# Designing a minibinder against a bacterial response regulator

The target is a bacterial response regulator: MKIKVLWVEDSARLELRKLTGPIYISGNYDMNLAEDATSAVRYLQSKVYDAVVLDMRLPPGIDDYWINIYRDRGEDKADARLGLELAGWMFNGRSANAPFSPPGWLTPYHVGVFTVENDNSVHSKLNELGIRVFQHKTAGLADTILIDIIKRIVEQGAGLVRAGKGESDGNPV

The starting minibinder: SDDEEAKALNIEAYYLIKRMEEIEAKGEMSGGDRAEYEAIERRLEAIDRRLKVVNPGRLEAAVNQ

Structure prediction before any mutation:
């Protein structure tokens, strides 16, 4: 039975292209790649995932909602931080102005962040949203780092179910 | 299928990158090492171009435009 993964990352075919190899070699994962905020929303609304691996610095894609935010912040991934806006859309209630809603299955325990972003304010905002899995992109990361991130996310959900917390969204393990 | 091709291309790219890293670890490249490295670079560029076409996620986004 395969673990369903969404990787939201625009550099997977460029700087990070070796990280998908171990995923495919293992055979244990069914992975979709979203290269922008628009595509990430489309995948999240069409499929249920066991793990979402999210970059902070993303292009908007074709949806005007993300394009307008991106443009208002200087048309630069580092300044716009659309991955942080996606996380806010998922969990912060600020999505009331978006023309689309986050899916009911999605909780902060499904999400891990994998990003070059190392600003302490971003890390604090992610913690406030309940996102606990974080990996900084650095030189020299192991080829299996993406698998390690996915395992941390899945283990997070399994621990919550074993603890019997009724406040979880009911995501099965 | 596109899914099987994407899998094969990603696995090929992984091993090509590992070979490039092995060549780089030598420090100095022979003429043969340099030729192999450049051939790998061209192949990786071709793989990347093909993956933009056959990646199921990218294909779905293009259809919805």
């Amino acid at each position: 039975m395969k673990i369903k993964v969404l990787w939201v990352e625009d550099s997977a075919r460029l700087e990070l292209r070796k990280l998908t190899g171990p995923i495919y070699i293992s055979g244990n994962y069914d992975m979709n790649l979203a290269e922008d905020a628009t595509s990430a929303v489309r995948y999240l609304q069409s499929k249920v995932y066991d793990a979402v691996v999210l970059d902070m610095r993303l292009p908007p894609g074709i949806d005007d909602y993300w394009i307008n935010i991106y443009r208002d912040r200087g048309e630069d991934k580092a300044d716009a931080r659309l991955g942080l806006e996606l996380a806010g859309w998922m969990f912060n209630g600020r999505s009331a102005n978006a023309p689309f809603s986050p899916p009911g299955w999605l909780t902060p325990y499904h999400v891990g962040v994998f990003t070059v972003e190392n600003d302490n304010s971003v890390h604090s905002k992610l913690n406030e949203l309940g996102i606990r899995v974080f990996q900084h992109k650095t030189a020299g990361l192991a080829d299996t780092i993406l698998i390690d991130i996915i395992k941390r996310i899945v283990e997070q959900g399994a621990g919550l179910v074993r603890a019997g917390k009724g406040e979880s969204d009911g995501n099965p393990v | 299928s596109d899914d099987e091709e994407a899998k094969a291309l990603n696995i090929e790219a992984y091993y090509l990158i590992k070979r490039m890293e092995e060549i780089e670890a030598k420090g100095e490249m022979s003429g043969g090492d340099r030729a192999e490295y450049e051939a790998i670079e061209r192949r990786l560029e071709a793989i990347d171009r093909r993956l933009k076409v056959v990646n199921p996620g990218r294909l779905e986004a293009a259809v919805n435009q």

All structures and binding outcomes here are computed predictions, not laboratory measurements.

## Round 1: p.Lys7Pro and p.Glu60Lys

Q: True or false: with p.Lys7Pro and p.Glu60Lys, the binder holds the target less tightly.

A: True, predicted binding is weaker. Binder Pro7 rests on target Tyr24 as the lysine did, and position 60 still has no stable partner, but the binder shifts. Proline may distort the first helix, though neither substitution is tested alone. The starting design remains the current lead.

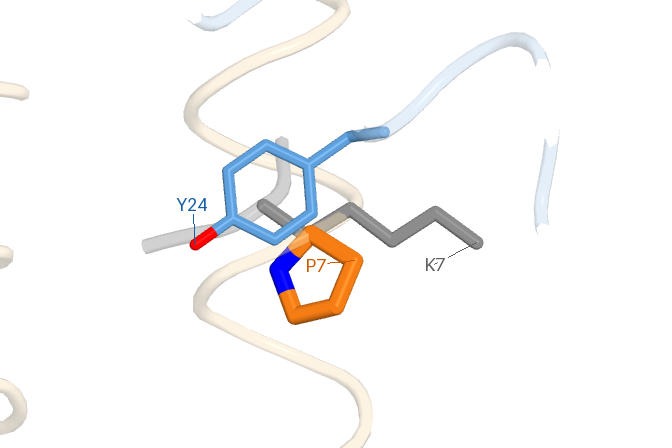
p.Lys7Pro beside target Tyr24, with the old side chain gray, the new one orange and the target blue. In every panel, a dashed line is a polar contact in that particular model; the text counts only contacts that most of the models share.

## Round 2: p.Asn10Asp

Q: What's the verdict on p.Asn10Asp?

A: Unfavourable, with weaker predicted binding. Binder Asn10 hydrogen-bonds to target Thr20. Aspartate stays against target Tyr24 but trades that bond for a salt bridge to target Arg13 as the binder moves. The new charge pair apparently cannot make up for the original arrangement.

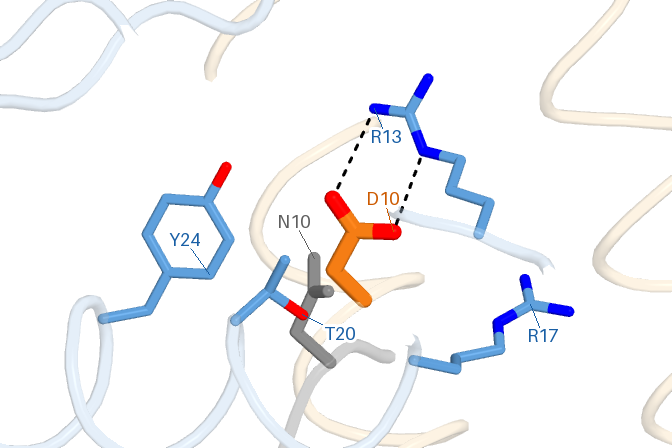
p.Asn10Asp with target Arg13, Arg17, Thr20 and Tyr24.

## Round 3: p.Tyr15Phe and p.Glu21Lys

Q: Would p.Tyr15Phe with p.Glu21Lys count as affinity maturation?

A: No, predicted affinity erodes sharply, and the binder cannot be placed reliably. In the current lead, Tyr15 touches target Ile25 and Glu21 pairs with target Lys18. Putting a positive charge opposite that lysine seems a likelier culprit than removing a hydroxyl.

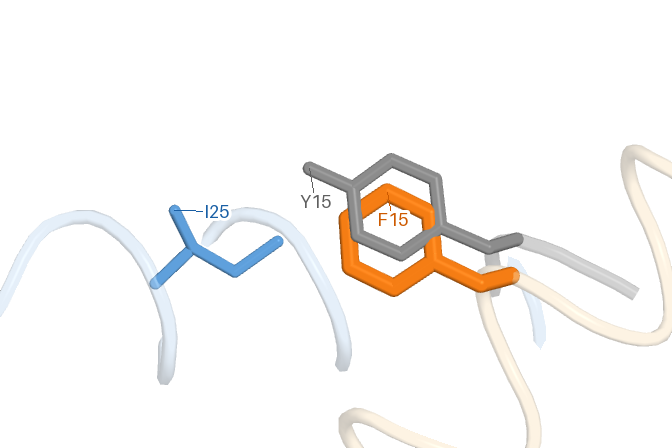
p.Tyr15Phe beside target Ile25.

## Round 4: p.Lys18Glu and p.Glu60Gln

Q: Do p.Lys18Glu and p.Glu60Gln undermine what the current lead does well?

A: Yes, predicted binding suffers badly, with no dependable bound structure. Binder Lys18 normally forms a salt bridge with target Asp143, which glutamate would probably repel. Binder Glu60 has no lasting contact to lose, so suspicion falls on the charge reversal.

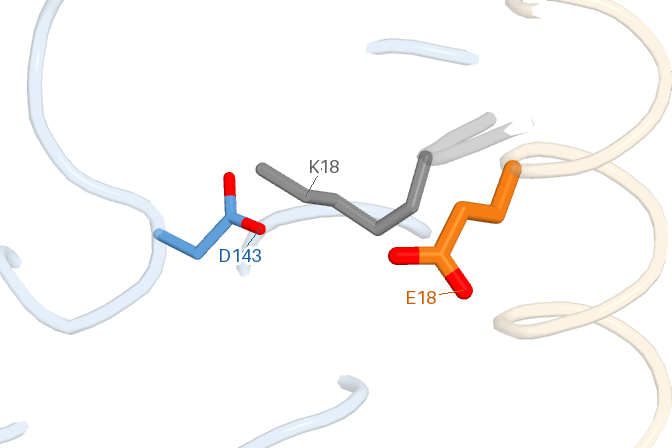
p.Lys18Glu beside target Asp143.

## Round 5: p.Glu21Gln

Q: If we make p.Glu21Gln, do we lose affinity?

A: Yes, computed affinity falls steeply, and the binder's placement becomes uncertain. Glutamine is about the size of glutamate but lacks the charge for a salt bridge with target Lys18. This lone substitution suggests that the charge itself matters.

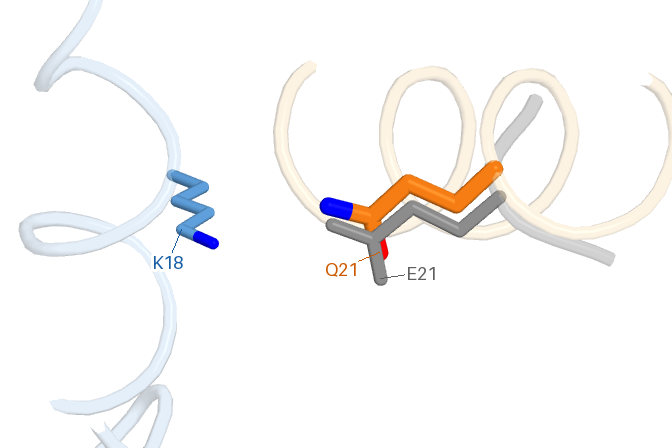
p.Glu21Gln beside target Lys18.

## Round 6: p.Leu51Ile, p.Lys52Arg and p.Arg58Leu

Q: True or false: p.Leu51Ile, p.Lys52Arg and p.Arg58Leu together loosen binding.

A: True, modelled binding loosens, and the binder shifts. Its Leu58 gives up arginine's salt bridge to target Glu35 and lies against target Arg42 and Tyr43. Binder Arg52 takes over that bridge but sits near the like-charged target Arg13, which position 51 no longer grazes. Repulsion may contribute, but the effects cannot be separated.

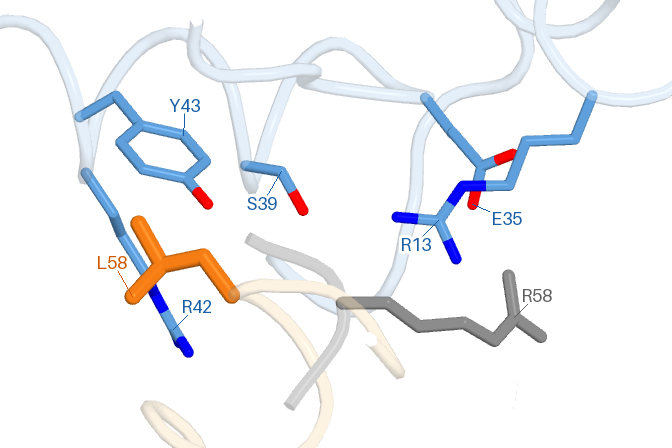
p.Arg58Leu with target Glu35, Arg42 and Tyr43.

## Round 7: p.Tyr14Leu, p.Lys52Trp and p.Ala61Ser

Q: What's the verdict on p.Tyr14Leu, p.Lys52Trp and p.Ala61Ser?

A: Very unfavourable: predicted binding is far weaker, and no convincing complex emerges. Binder Tyr14 covers target Lys18, Gly21, Pro22 and Ile25 and hydrogen-bonds to target Asp143. Leucine has neither its broad ring nor its hydroxyl. That is the likeliest cause, since binder Lys52 and Ala61 only brush the target.

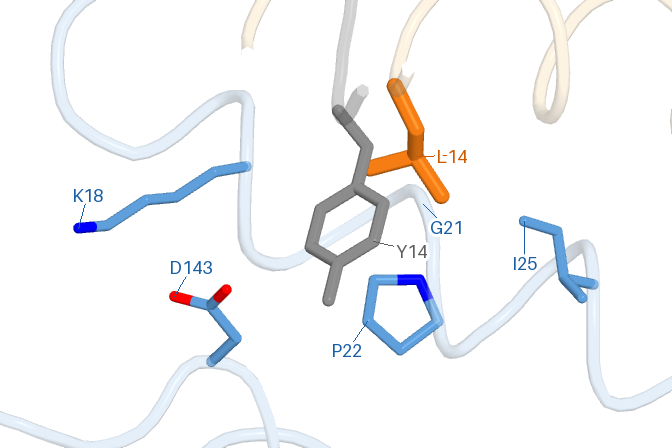
p.Tyr14Leu among target Lys18, Gly21, Pro22, Ile25 and Asp143.

## Round 8: p.Ala13Gln, p.Met20Leu and p.Val63Ile

Q: Would p.Ala13Gln, p.Met20Leu and p.Val63Ile mature affinity?

A: Yes, predicted affinity rises. Binder Gln13 reaches further than alanine, lying against target Arg17 and hydrogen-bonding to its backbone. Binder Leu20 and Ile63 make no consistent target contact. Glutamine offers the visible explanation, but the credit belongs to the trio, and all three enter the current lead.

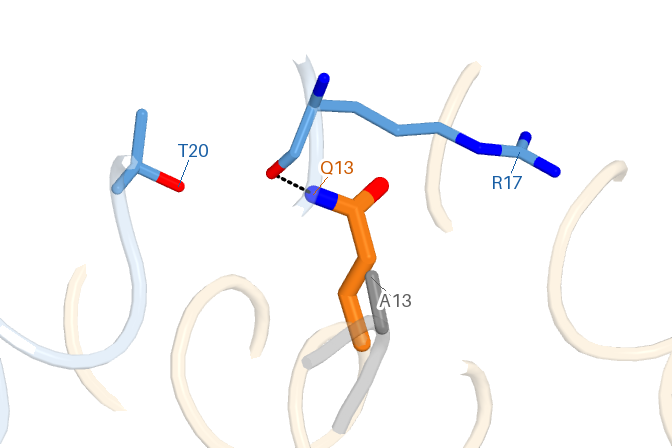
p.Ala13Gln with target Arg17 and Thr20.

## Round 9: p.Asn10Ser and p.Ile11Leu

Q: Do p.Asn10Ser and p.Ile11Leu undermine the current lead?

A: Yes, predicted binding is much weaker, with no trustworthy placement. Binder Asn10 bonds to target Thr20, while binder Ile11 nestles against target Tyr24 and Ile25. Serine may be too short for the bond, and leucine's different branching may spoil the fit.

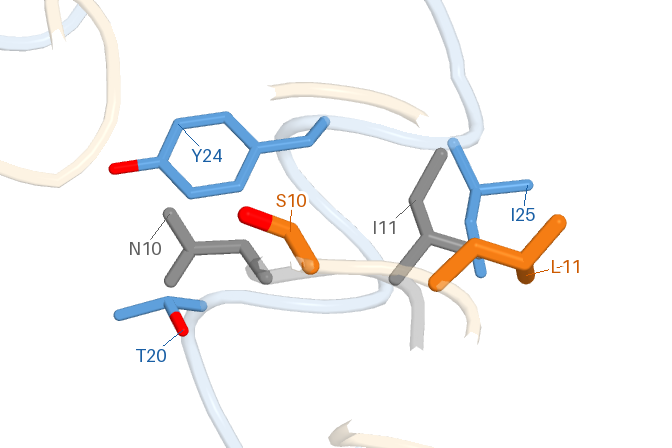
p.Asn10Ser and p.Ile11Leu with target Thr20, Tyr24 and Ile25.

## Round 10: p.Glu60Ser

Q: Does p.Glu60Ser cost us affinity?

A: No, predicted affinity is about the same. Glutamate and serine both merely skim target Ile62, so there seems little to lose. The current lead keeps Glu60.

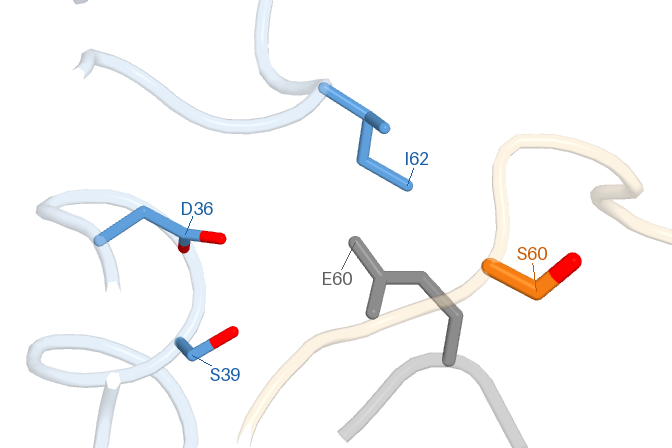
p.Glu60Ser with target Asp36, Ser39 and Ile62.

## Round 11: p.Ile11Leu and p.Lys52Glu

Q: True or false: the variant with p.Ile11Leu and p.Lys52Glu binds less tightly than the current lead.

A: True, it is predicted to bind far less tightly, and its position is unresolved. Binder Lys52 lies against target Arg13, where glutamate might seem welcome. Both variants carrying Leu11 fare badly, hinting that target Tyr24 and Ile25 prefer isoleucine's shape, although neither isolates that substitution.

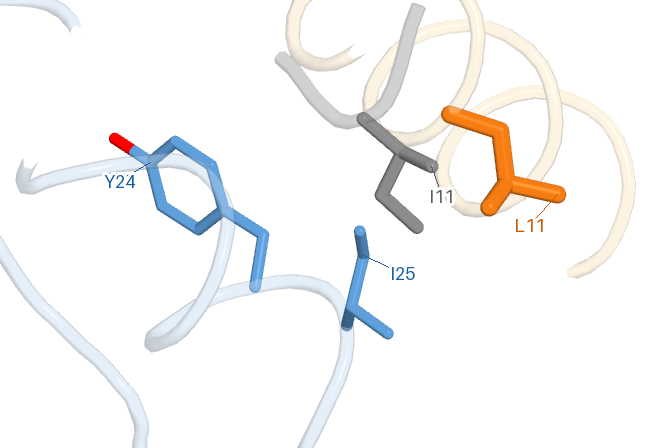
p.Ile11Leu beside target Tyr24 and Ile25.

## Round 12: p.Leu44Ile and p.Ile63Val

Q: What's the verdict on p.Leu44Ile with p.Ile63Val?

A: Neutral, with computed binding essentially unchanged. Binder Ile44 touches target Arg17 as leucine did, and position 63 still lacks a firm contact. That arginine gains a salt bridge with binder Asp48 and loses its backbone bond to binder Gln13, perhaps an even trade. Neither substitution is kept.

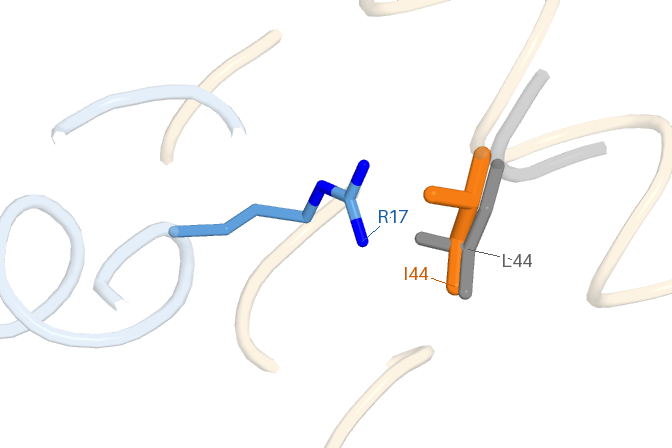
p.Leu44Ile beside target Arg17.

## Round 13: p.Glu60Trp

Q: Is p.Glu60Trp an affinity-maturing substitution?

A: Yes, modelled affinity improves. Where glutamate hardly reached target Ile62, tryptophan rests on target Thr38 and Ile62 and hydrogen-bonds to target Asp36. Its large ring, which carries a hydrogen-bond donor, seems to bridge a gap that glutamate and serine leave open. Trp60 joins the current lead.

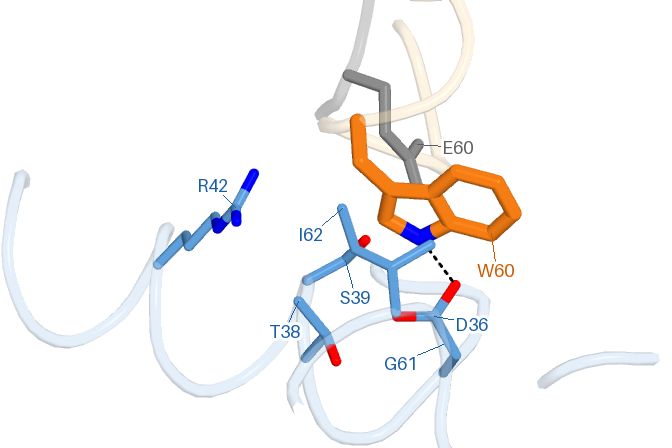
p.Glu60Trp with target Asp36, Thr38 and Ile62.

## Round 14: p.Asn55Tyr and p.Trp60Glu

Q: Do p.Asn55Tyr and p.Trp60Glu undermine the current lead?

A: No, they build on it, with stronger predicted binding. Binder Tyr55 exchanges hydrogen bonds with target Arg13 and Met31 for packing against target Arg13 and Leu33. The tryptophan contacts vanish and the binder resettles, losing backbone bonds from its Pro56 and Gly57 while its Asp48 pairs with target Arg13.

Both substitutions are kept. With Glu60 restored, only Tyr55 separates this design from the round 8 lead, so tyrosine earns the credit, plausibly through its broad packing surface.

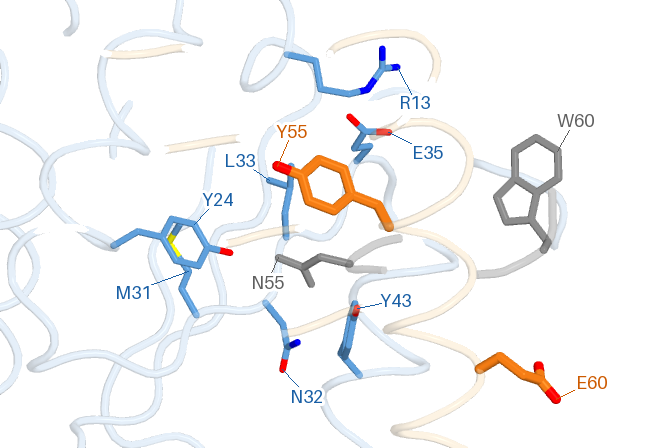
p.Asn55Tyr and p.Trp60Glu with target Arg13, Met31, Leu33 and Glu35.

## Round 15: p.Arg58Lys

Q: If we make p.Arg58Lys, do we lose affinity?

A: No, predicted affinity roughly holds. Binder Arg58 now pairs with target Asp30 and hydrogen-bonds to target Tyr24 and the Met31 backbone. Lysine only grazes target Met31, Asn32 and Tyr43. The contacts don't explain why this costs so little. The current lead retains Arg58.

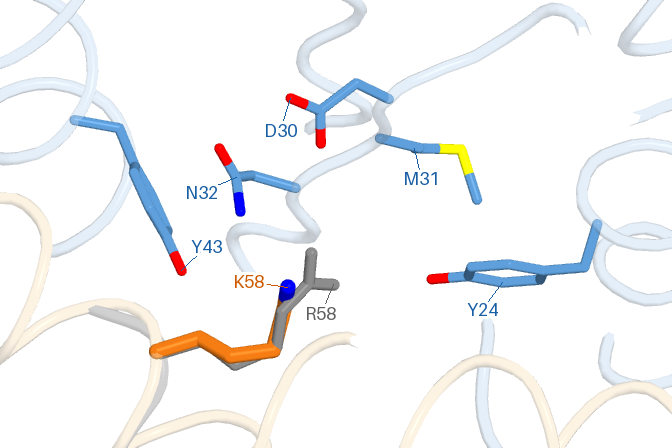
p.Arg58Lys with target Tyr24, Asp30, Met31, Asn32 and Tyr43.

## Round 16: p.Gln13Ala, p.Tyr55Asp and p.Gly57Arg

Q: True or false: p.Gln13Ala, p.Tyr55Asp and p.Gly57Arg weaken binding.

A: True, and the predicted loss is large. Binder Ala13 loses glutamine's hold on target Arg17, and binder Arg57 finds no stable partner. Binder Asp55 gives up tyrosine's packing and pairs with target Arg13, while binder Asp48 switches to target Arg17. Lost packing at two sites probably outweighs the rearranged salt bridges.

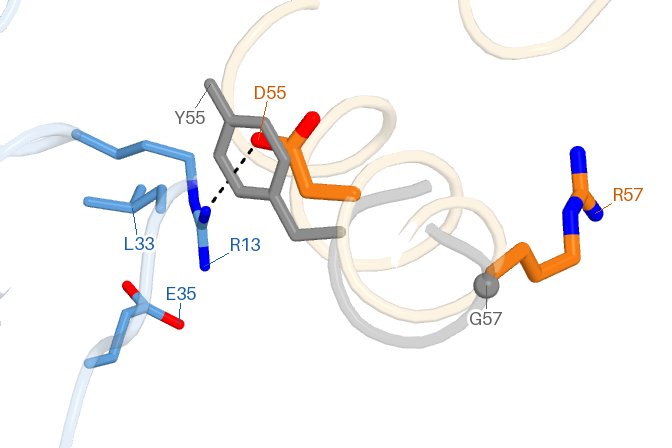
p.Tyr55Asp and p.Gly57Arg with target Arg13, Leu33 and Glu35.

## Round 17: p.Ala35Glu, p.Tyr55Asn and p.Ile63Val

Q: What's the verdict on p.Ala35Glu, p.Tyr55Asn and p.Ile63Val?

A: Unfavourable, with weaker modelled binding. The binder shifts, and its Asn55 hydrogen-bonds to target Arg13 and Tyr24 instead of covering target Leu33. Binder Val63 loses the contact isoleucine now makes with target Arg42, and binder Glu35 does not engage the target. This fits a preference for tyrosine at position 55, though the other substitutions may contribute.

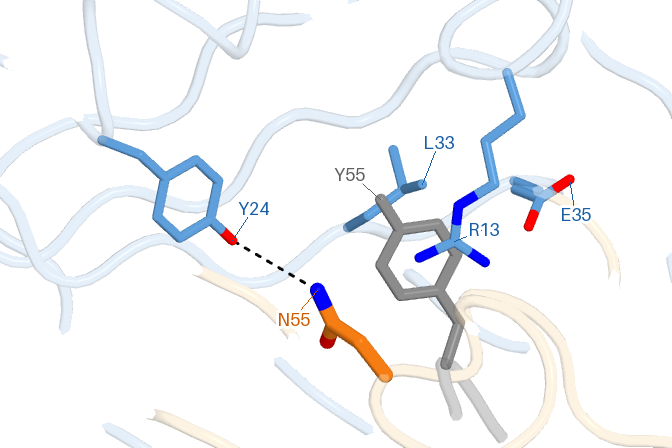
p.Tyr55Asn with target Arg13, Tyr24, Leu33 and Glu35.

## The resulting design: p.Ala13Gln, p.Met20Leu, p.Asn55Tyr and p.Val63Ile

The best design comes from round 14 and is predicted to bind far better than the start, with a confidently modelled interface: SDDEEAKALNIEQYYLIKRLEEIEAKGEMSGGDRAEYEAIERRLEAIDRRLKVVYPGRLEAAINQ

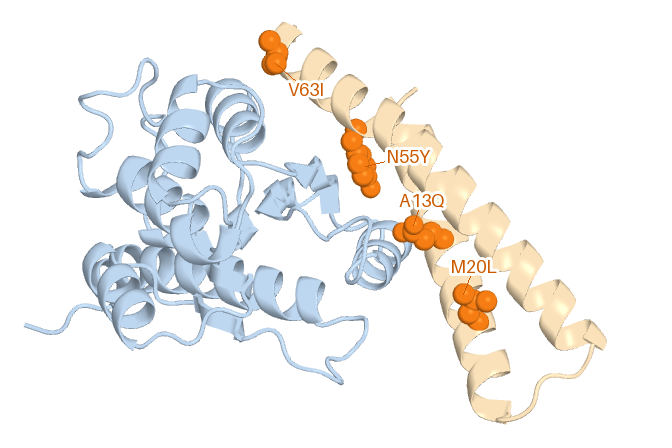
The final complex, with the target pale blue, the binder pale orange and side chains that differ from the start as orange spheres.

## What this target wants

On the binder's first helix, the predictions favor a hydrophobic patch of Ile11, Tyr14 and Tyr15 around target Ile25, flanked by complementary charges. Binder Glu21 faces target Lys18, and binder Lys18 faces target Asp143. Neutral amides suit positions 10 and 13, reaching target Thr20 and Arg17. Single substitutions support Asn10 and Glu21; the rest is inferred from contacts and combined changes.

On the second helix, they favor tyrosine at 55 against target Arg13 and Leu33. Tryptophan at 60 also helps, but is untested alongside Tyr55. Position 60 tolerates serine, and position 58 tolerates lysine.

The predictions argue against removing or reversing the first helix's paired charges and, less certainly, against proline at 7 or leucine at 11 or 14. They also caution against trading good packing or a well-placed hydrogen bond for a new salt bridge.